# Tuning an antibody against a DUF302 domain-containing protein

The starting design is an antibody Fv, a pair of heavy and light variable domains, directed at a DUF302 domain-containing protein.

Target: MPESLPEGIVRYSSPYKFLDTILRLKSALMTEGFWLFATYDHSQAAKEVGLELPPTVVIVFGNPLAGTELMLQSSTLAIDLPSKLLIRQNLDKTVDVFFHRLSHLCQYHKLTDMIPKAEAFDERIIALIQNM

Starting design: VH: DVQLQESGPSLVKPSQTLSLTCSVTGDSIAKGAWSWIRKFPGNRLEYMGYVAKRGNTYYNPSLKSRISITRDTSKNQYYLDLNSVTTEDTATYYCANVDLDYWGQGTLVTVSA VL: DIVLTQSPATLSVTPGNSVSLSCRASQSIVFFLHWYQQKSHESPRLLIKAASERLSGIPSRFSGSGSGTDFTLSINSVETEDFGMYFCQQSYRWPFTFGGGTKLEIK

Computed backbone of the complex, before any changes:
Amino acid sequence: MPESLPEGIVRYSSPYKFLDTILRLKSALMTEGFWLFATYDHSQAAKEVGLELPPTVVIVFGNPLAGTELMLQSSTLAIDLPSKLLIRQNLDKTVDVFFHRLSHLCQYHKLTDMIPKAEAFDERIIALIQNM
Amino acid sequence: DVQLQESGPSLVKPSQTLSLTCSVTGDSIAKGAWSWIRKFPGNRLEYMGYVAKRGNTYYNPSLKSRISITRDTSKNQYYLDLNSVTTEDTATYYCANVDLDYWGQGTLVTVSA
Amino acid sequence: DIVLTQSPATLSVTPGNSVSLSCRASQSIVFFLHWYQQKSHESPRLLIKAASERLSGIPSRFSGSGSGTDFTLSINSVETEDFGMYFCQQSYRWPFTFGGGTKLEIK
Repeated sequence: MPESLPEGIVRYSSPYKFLDTILRLKSALMTEGFWLFATYDHSQAAKEVGLELPPTVVIVFGNPLAGTELMLQSSTLAIDLPSKLLIRQNLDKTVDVFFHRLSHLCQYHKLTDMIPKAEAFDERIIALIQNM
Repeated sequence: DVQLQESGPSLVKPSQTLSLTCSVTGDSIAKGAWSWIRKFPGNRLEYMGYVAKRGNTYYNPSLKSRISITRDTSKNQYYLDLNSVTTEDTATYYCANVDLDYWGQGTLVTVSA
Repeated sequence: DIVLTQSPATLSVTPGNSVSLSCRASQSIVFFLHWYQQKSHESPRLLIKAASERLSGIPSRFSGSGSGTDFTLSINSVETEDFGMYFCQQSYRWPFTFGGGTKLEIK
């Protein structure tokens, strides 16, 4: 059952189990030369306060050179950087990967000049997700 | 199957540059990210660095500016250069992919006067 | 740098008995902890990735568990071929680091 997605977010089904999806995505990001800034495990954080959340992980990644160029042109874009992948296991054990397109973030922060570069970046990330 | 093989000198004098080659067969190095690992006497392992698909490199800060990892995709080889070596650099050196699921057989390099 | 502390340094065991090897991280590495076996004169061999995922071809007597900072490699009914060094390795944050190893030897 497809859910309605927020503008700028794309979803891809993973053919792999939850942990394998995460490892494959981290490896693909490293192979492409991205920095891996952080990984946040929302399920573990929920468990620490006595709550239960299906497996949910965010990988935070980017390129400091490109990111700095963007932030020099916008006073607000840094709130939404670096880029992130969301990996989530559904109740039926299937795994989805979500990506918030940088081109949409540039549009939202009124950084119109950078949209073509952000679209090229988005295409690289989407290809990376699809070819994991 | 991907196979990796280290080659280079087994003895290097202090202050010289240690240079090693990793020859890769069974796949193109242009499509992946490739690393160097070393194992010191006493079984301590160190992830030295890697070169990513687009040629950018990531080095362990412990090696500072002494390390260089380069590649020649036409020969399907990548290289380690470690400058200004001391006896503390005596180790078995391994090439491997970035995720460390494919390893070369390792080559012992001794740094001695 | 994230320090991985393995204990015990040496573990003597009679074949057929079960053992557990510990790896503790100086800060949370979520589940980005991997286990390697290295026998004499061989390269390291990846056994377990992401704390608990056994690689194809690795005997089912090997299992991994843990998350955050505390991780365990268990070997049920140790066989003579299992003796050697065991290392943990984290891939959470650069530079990636290894534990100091546990030597599994015959009692």

Every structure here comes from a model, and every effect on binding is a prediction drawn from those modelled interfaces, not a measurement. Residues are numbered sequentially along each chain. Antibody residues are labelled heavy or light, and unlabelled residues are the target's.

The Fv sits across a target helix, the short loop after it and the adjoining strand. Light F31, F32 and A50 cover a hydrophobic patch around L19, I22 and L23, while light V30 and Y92 rest on strand residues D41 and T39. Heavy Y50 and light F96 meet at M30. Heavy K53 and R54 form salt bridges with E32, and heavy N56 and Y58 hydrogen-bond to the backbone of G33.

Each trial is compared with the baseline, the best design so far.

## 1. Light F31W

What does a larger aromatic ring do in CDR-L1?

Result: Predicted affinity is much lower, and the baseline stands. Phenylalanine packs against L19, I22 and V57. Tryptophan keeps L19 and I22 and hydrogen-bonds to D41, but loses V57. The bulkier, more polar ring probably fits this hydrophobic patch poorly.

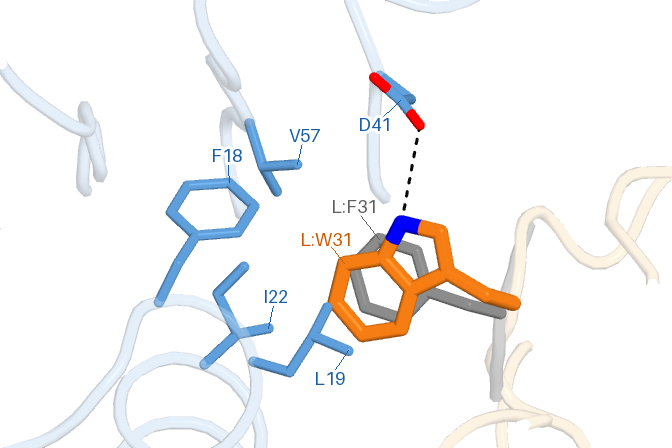
Light F31W near L19, I22, D41 and V57, with the old side chain in gray, the new one in orange and target residues in blue. Here and below, any dashes link polar atoms that lie close in one sampled model; the text follows the consensus of the predictions, so the two can differ.

## 2. Heavy R54W

What if an arginine in CDR-H2 becomes tryptophan?

Result: Predicted affinity is about the same, so the mutation is set aside. Arginine pairs with E32 but also lies against the like-charged R124. Tryptophan leaves R124 and meets E32 through packing and a hydrogen bond. Losing both an attraction and a repulsion may even out.

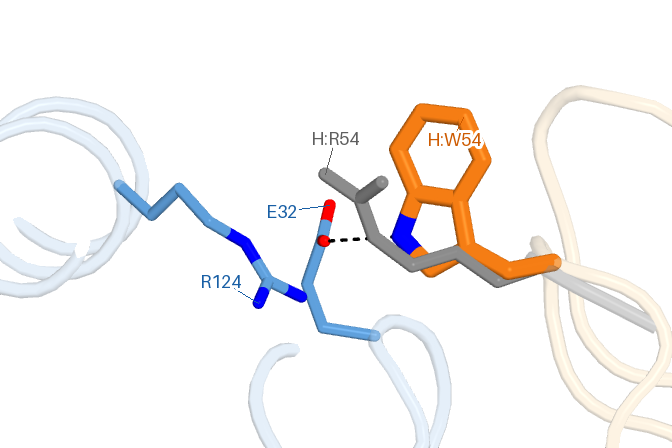
Heavy R54W with target E32 and R124.

## 3. Light S52D

How does a negative charge fare at this CDR-L2 position?

Result: It is predicted to diminish binding and is dropped. Serine and aspartate both merely graze L19, so the contacts do not explain the loss. A carboxylate may be unwelcome beside a hydrophobic residue whose neighbor, D20, is also acidic.

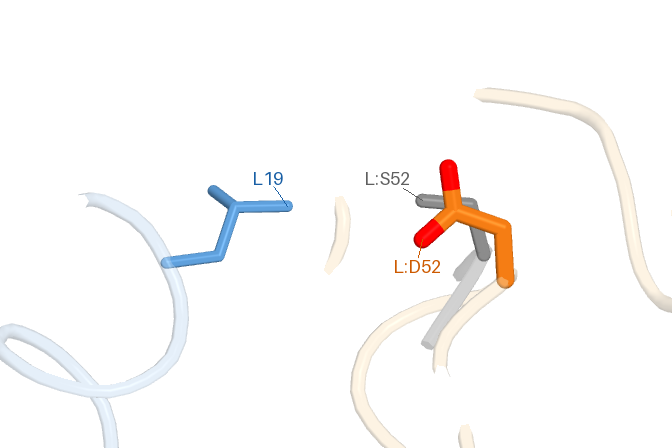
Light S52D beside target L19.

## 4. Light E53D

Does shortening an acidic side chain in CDR-L2 matter?

Result: The modelled interaction is essentially unchanged, and glutamate stays. It lies near the like-charged D20, whereas aspartate has no lasting contact with the target. That repulsion apparently costs little.

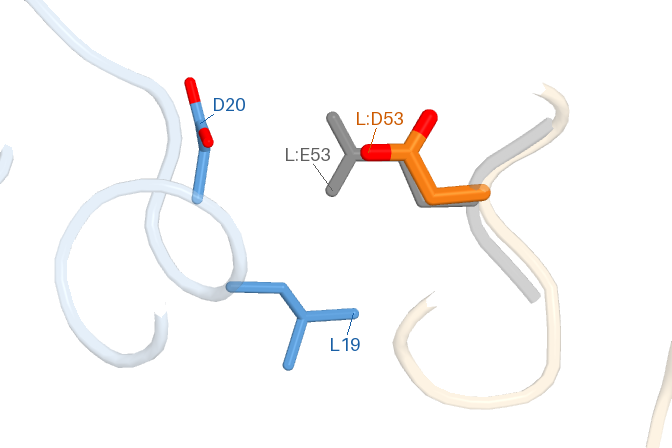
Light E53D with target L19 and D20.

## 5. Heavy A33P/light V30Q

What happens with proline in CDR-H1 and glutamine in CDR-L1?

Result: This variant is expected to be a much weaker binder and is discarded. In the baseline, heavy A33 rests on T31 and light V30 on D41. The variant has no reliable modelled placement, so its contacts cannot be read. Proline might distort its loop, but neither mutation can be singled out.

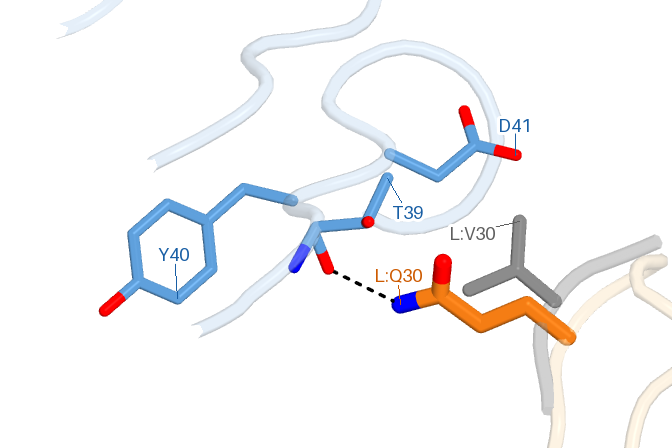
Light V30Q with target T39, Y40 and D41.

## 6. Light F32L

What if leucine replaces an aromatic ring in CDR-L1?

Result: The modelled interaction gets stronger, and this becomes the baseline. Phenylalanine touches I22, L23, K26 and T39, while leucine keeps only K26 and T39. Lost contacts do not account for a gain, but a smaller hydrophobic side chain may sit more comfortably between helix and strand.

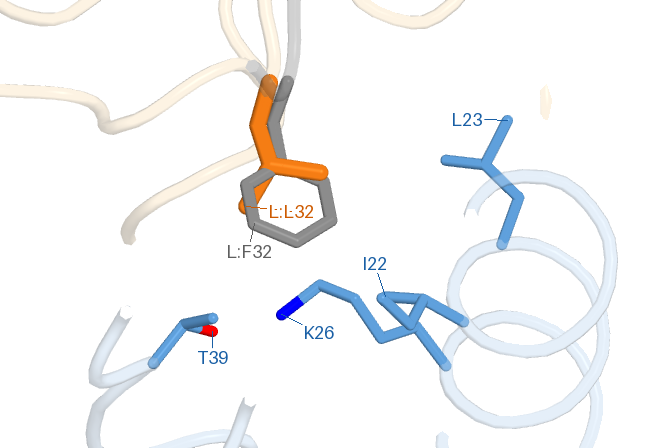
Light F32L among target I22, L23, K26 and T39.

## 7. Heavy N56D/light L32F

What comes of adding aspartate to CDR-H2 while restoring that ring?

Result: Predicted affinity is lower, so the baseline holds. Heavy position 56 only brushes G33 with either side chain. Light F32 regains I22 and L23, and the backbone of light S91 bonds to K26. Despite these contacts, trial 6 makes the ring the likely cause, though the aspartate may contribute.

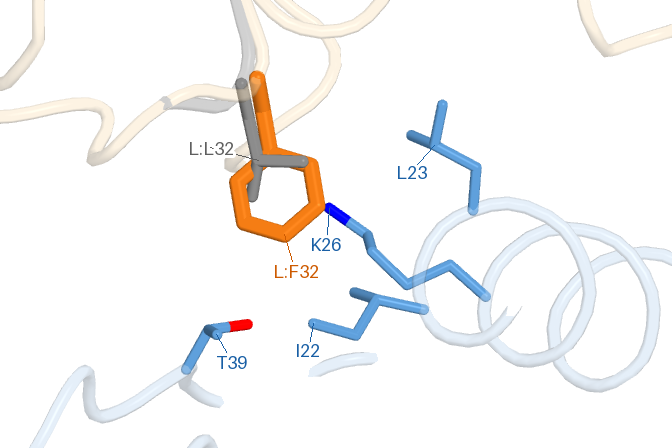
Light L32F among target I22, L23, K26 and T39.

## 8. Heavy N56E

How does glutamate do at that CDR-H2 position?

Result: It is predicted to be harmless but no help, and is not kept. Asparagine skims G33, and glutamate skims both G33 and E32. Such glancing contact may be why the added charge matters little, even near an acidic residue.

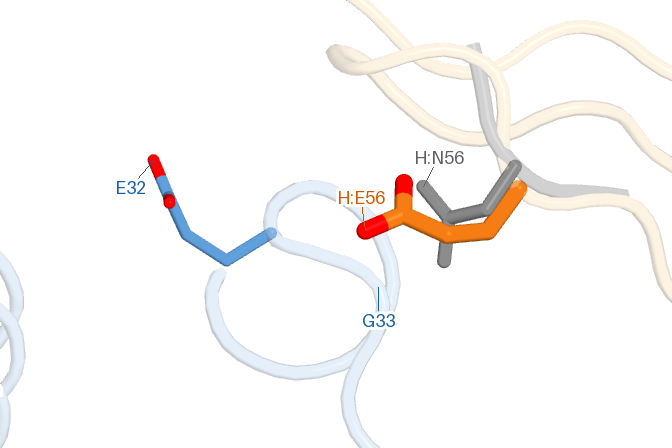
Heavy N56E with target E32 and G33.

## 9. Heavy N56G/light F31W

What if glycine in CDR-H2 accompanies the CDR-L1 tryptophan?

Result: The modelled interaction gets far weaker, and both mutations are dropped. Glycine gives up a faint contact with G33. Tryptophan again trades V57 packing for a hydrogen bond to D41. Since it brings a large predicted loss alone in trial 1, it is the main suspect.

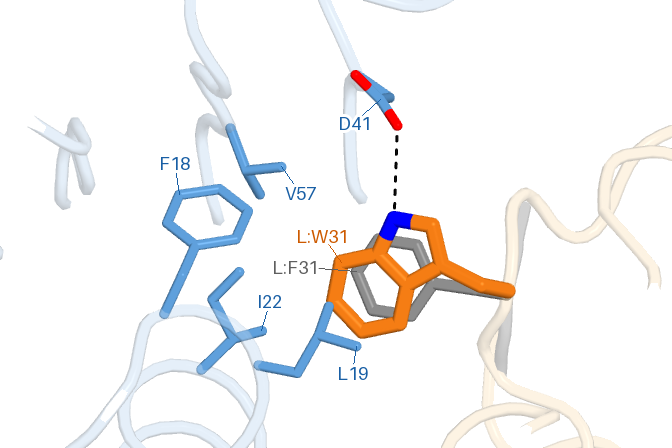
Light F31W near target L19, I22, D41 and V57.

## 10. Heavy R54G

What happens when this CDR-H2 side chain is removed altogether?

Result: Predicted affinity hardly moves, and arginine stays. Glycine loses both the salt bridge to E32 and the unfavorable closeness to R124. Together with trial 2, this suggests that the arginine contributes little overall.

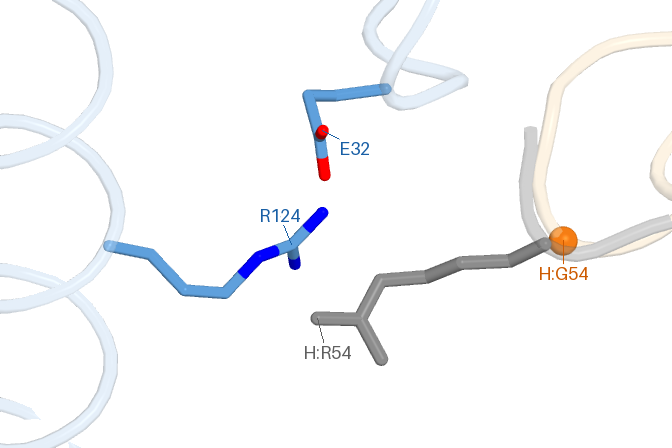
Heavy R54G with target E32 and R124.

## 11. Light Y92S

What does swapping tyrosine for serine do in CDR-L3?

Result: The mutation is predicted to be harmful and is not adopted. Tyrosine lies against T39, while serine makes only a faint contact with K26. In this version of the loop, nothing seems to replace the lost packing.

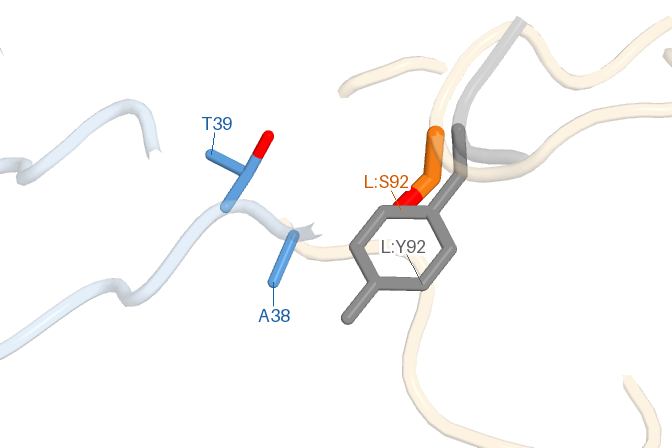
Light Y92S beside target A38 and T39.

## 12. Light Y92S/W94L

And if that serine comes with a leucine two positions along?

Result: The pair is predicted to boost binding and becomes the baseline. Light W94 has no persistent target contact, but leucine packs against M30, W35 and L36 and forms a backbone-to-backbone hydrogen bond with L36. The backbone of light S92 now bonds to K26 and T39.

The wider interface shifts too. Heavy Y50 bonds to the F34 backbone, heavy V98 reaches M30 and light V30 reaches T39, while heavy Y58 leaves G33 and light F31 leaves V57. The smaller residues probably let CDR-L3 settle against the strand. Leucine turns the serine's predicted loss into a gain, but is not tested without it.

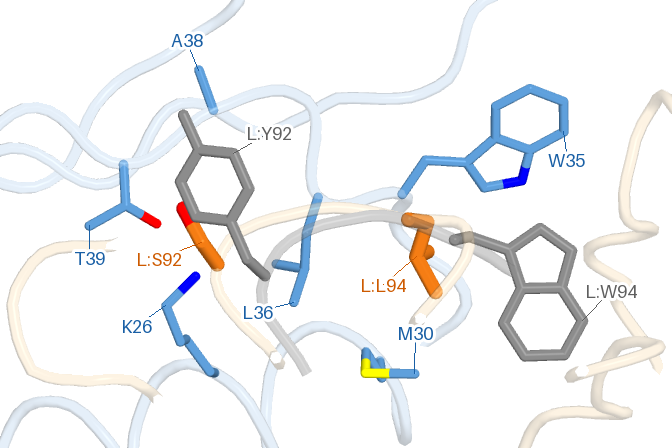
Light Y92S/W94L with target K26, M30, W35, L36 and T39.

## 13. Light L55V/R93Q

What follows from valine in CDR-L2 and glutamine in CDR-L3?

Result: The variant is expected to bind about as well as the baseline, which is retained. Light position 55 stays clear of the target, and either residue at light 93 just grazes L36, F37 and A38. Packing on L23 passes from light K49 to light A50. Neither mutated side chain appears to carry much load.

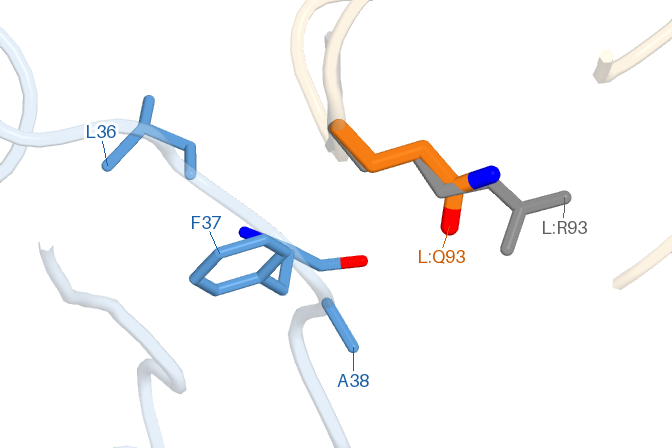
Light R93Q along target L36, F37 and A38.

## 14. Light S92D

How does aspartate compare with the new CDR-L3 serine?

Result: Predicted affinity stays roughly level, so serine remains. Aspartate preserves the backbone bonds to K26 and T39 and adds a side-chain bond to T39. Heavy Y50 gains a bond to the M30 backbone and light R93 packs against A38, but light S91 loses its bond to K26. These changes may offset one another.

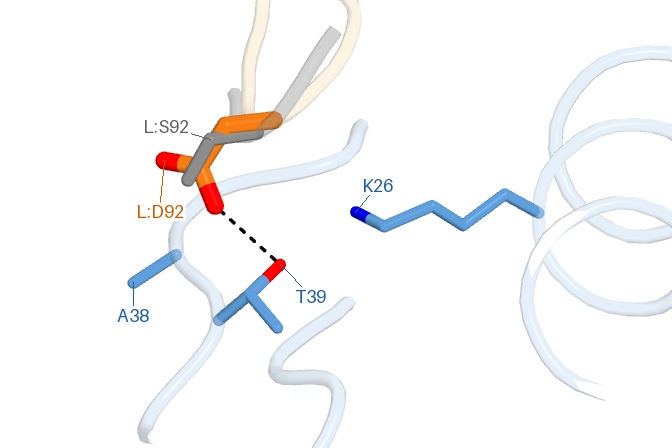
Light S92D with target K26, A38 and T39.

## 15. Light V30S/R93Q

What if serine in CDR-L1 is combined with the CDR-L3 glutamine?

Result: This design is expected to be a stronger binder and takes over as the baseline. Valine packs against T39 and D41. Serine gives up T39 but hydrogen-bonds to D41, its hydroxyl being a natural partner for a carboxylate. Framework residue light S67 also gains a bond to Q44. Light Q93 only skims the strand, as in trial 13, so serine is the likelier contributor, though it is not tested alone.

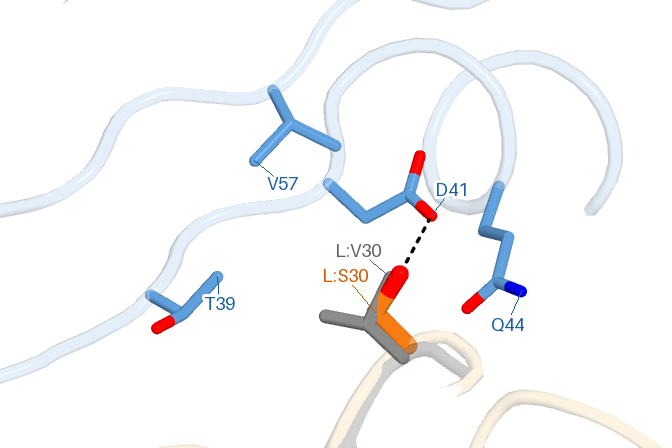
Light V30S with target T39, D41 and Q44.

## 16. Heavy Y58E

What does glutamate do in place of this CDR-H2 tyrosine?

Result: Predicted affinity is lower, and tyrosine stays. Both residues touch W35, but with glutamate the backbone of heavy T57 loses its hydrogen bond to that residue. An aromatic ring probably supports the tryptophan better than a flexible, charged side chain.

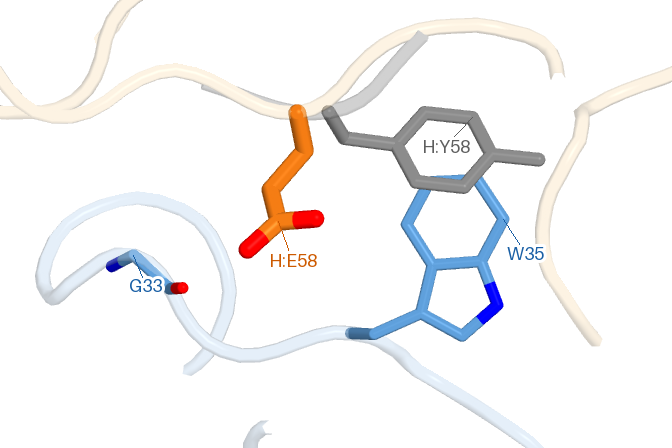
Heavy Y58E with target G33 and W35.

## The final design

The best design comes from trial 15 and carries light V30S/F32L/Y92S/R93Q/W94L, with the heavy chain unchanged. It is expected to be a much stronger binder than the start, and its interface is modelled with confidence.

Final design: VH: DVQLQESGPSLVKPSQTLSLTCSVTGDSIAKGAWSWIRKFPGNRLEYMGYVAKRGNTYYNPSLKSRISITRDTSKNQYYLDLNSVTTEDTATYYCANVDLDYWGQGTLVTVSA VL: DIVLTQSPATLSVTPGNSVSLSCRASQSISFLLHWYQQKSHESPRLLIKAASERLSGIPSRFSGSGSGTDFTLSINSVETEDFGMYFCQQSSQLPFTFGGGTKLEIK

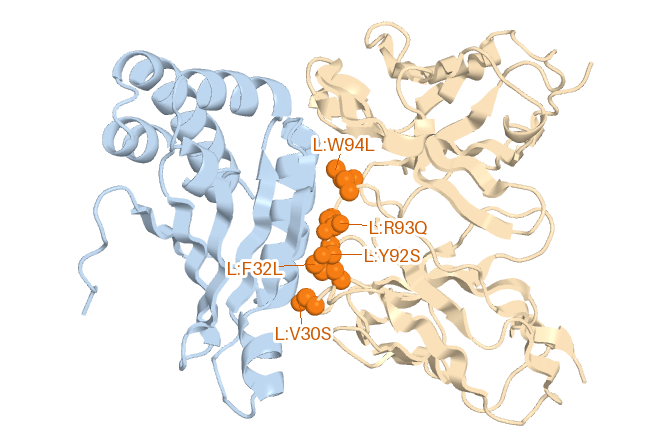
The final complex, with the target in pale blue, the antibody in pale orange and side chains that differ from the start as orange spheres.

## What does this target want from a binder?

The predictions favor hydrophobic side chains of moderate size: phenylalanine at light 31 against L19, leucine at light 32 against K26 and T39, and leucine at light 94 against M30, W35 and L36. Heavy Y50, heavy V98 and light F96 complete the packing around M30, and tyrosine is preferred to glutamate at heavy 58, beside W35.

They also favor backbone hydrogen bonds from CDR-L3 to K26, L36 and T39. Serine or aspartate serves at light 92 once light L94 is present, and a small hydroxyl at light 30 appears to suit D41. Heavy A33 and K53 at T31 and E32, and heavy D99 at S27, persist throughout the improvement, though none is tested alone. Heavy 54 and 56 and light 53, 55 and 93 look tolerant of the changes tried at the margins, with some judged only in pairs.

The predictions argue against tryptophan at light 31, phenylalanine at light 32, aspartate at light 52, serine at light 92 while light W94 remains, and the heavy A33P/light V30Q pair. On this surface, modelled fit seems to matter more than bulk or an extra hydrogen bond.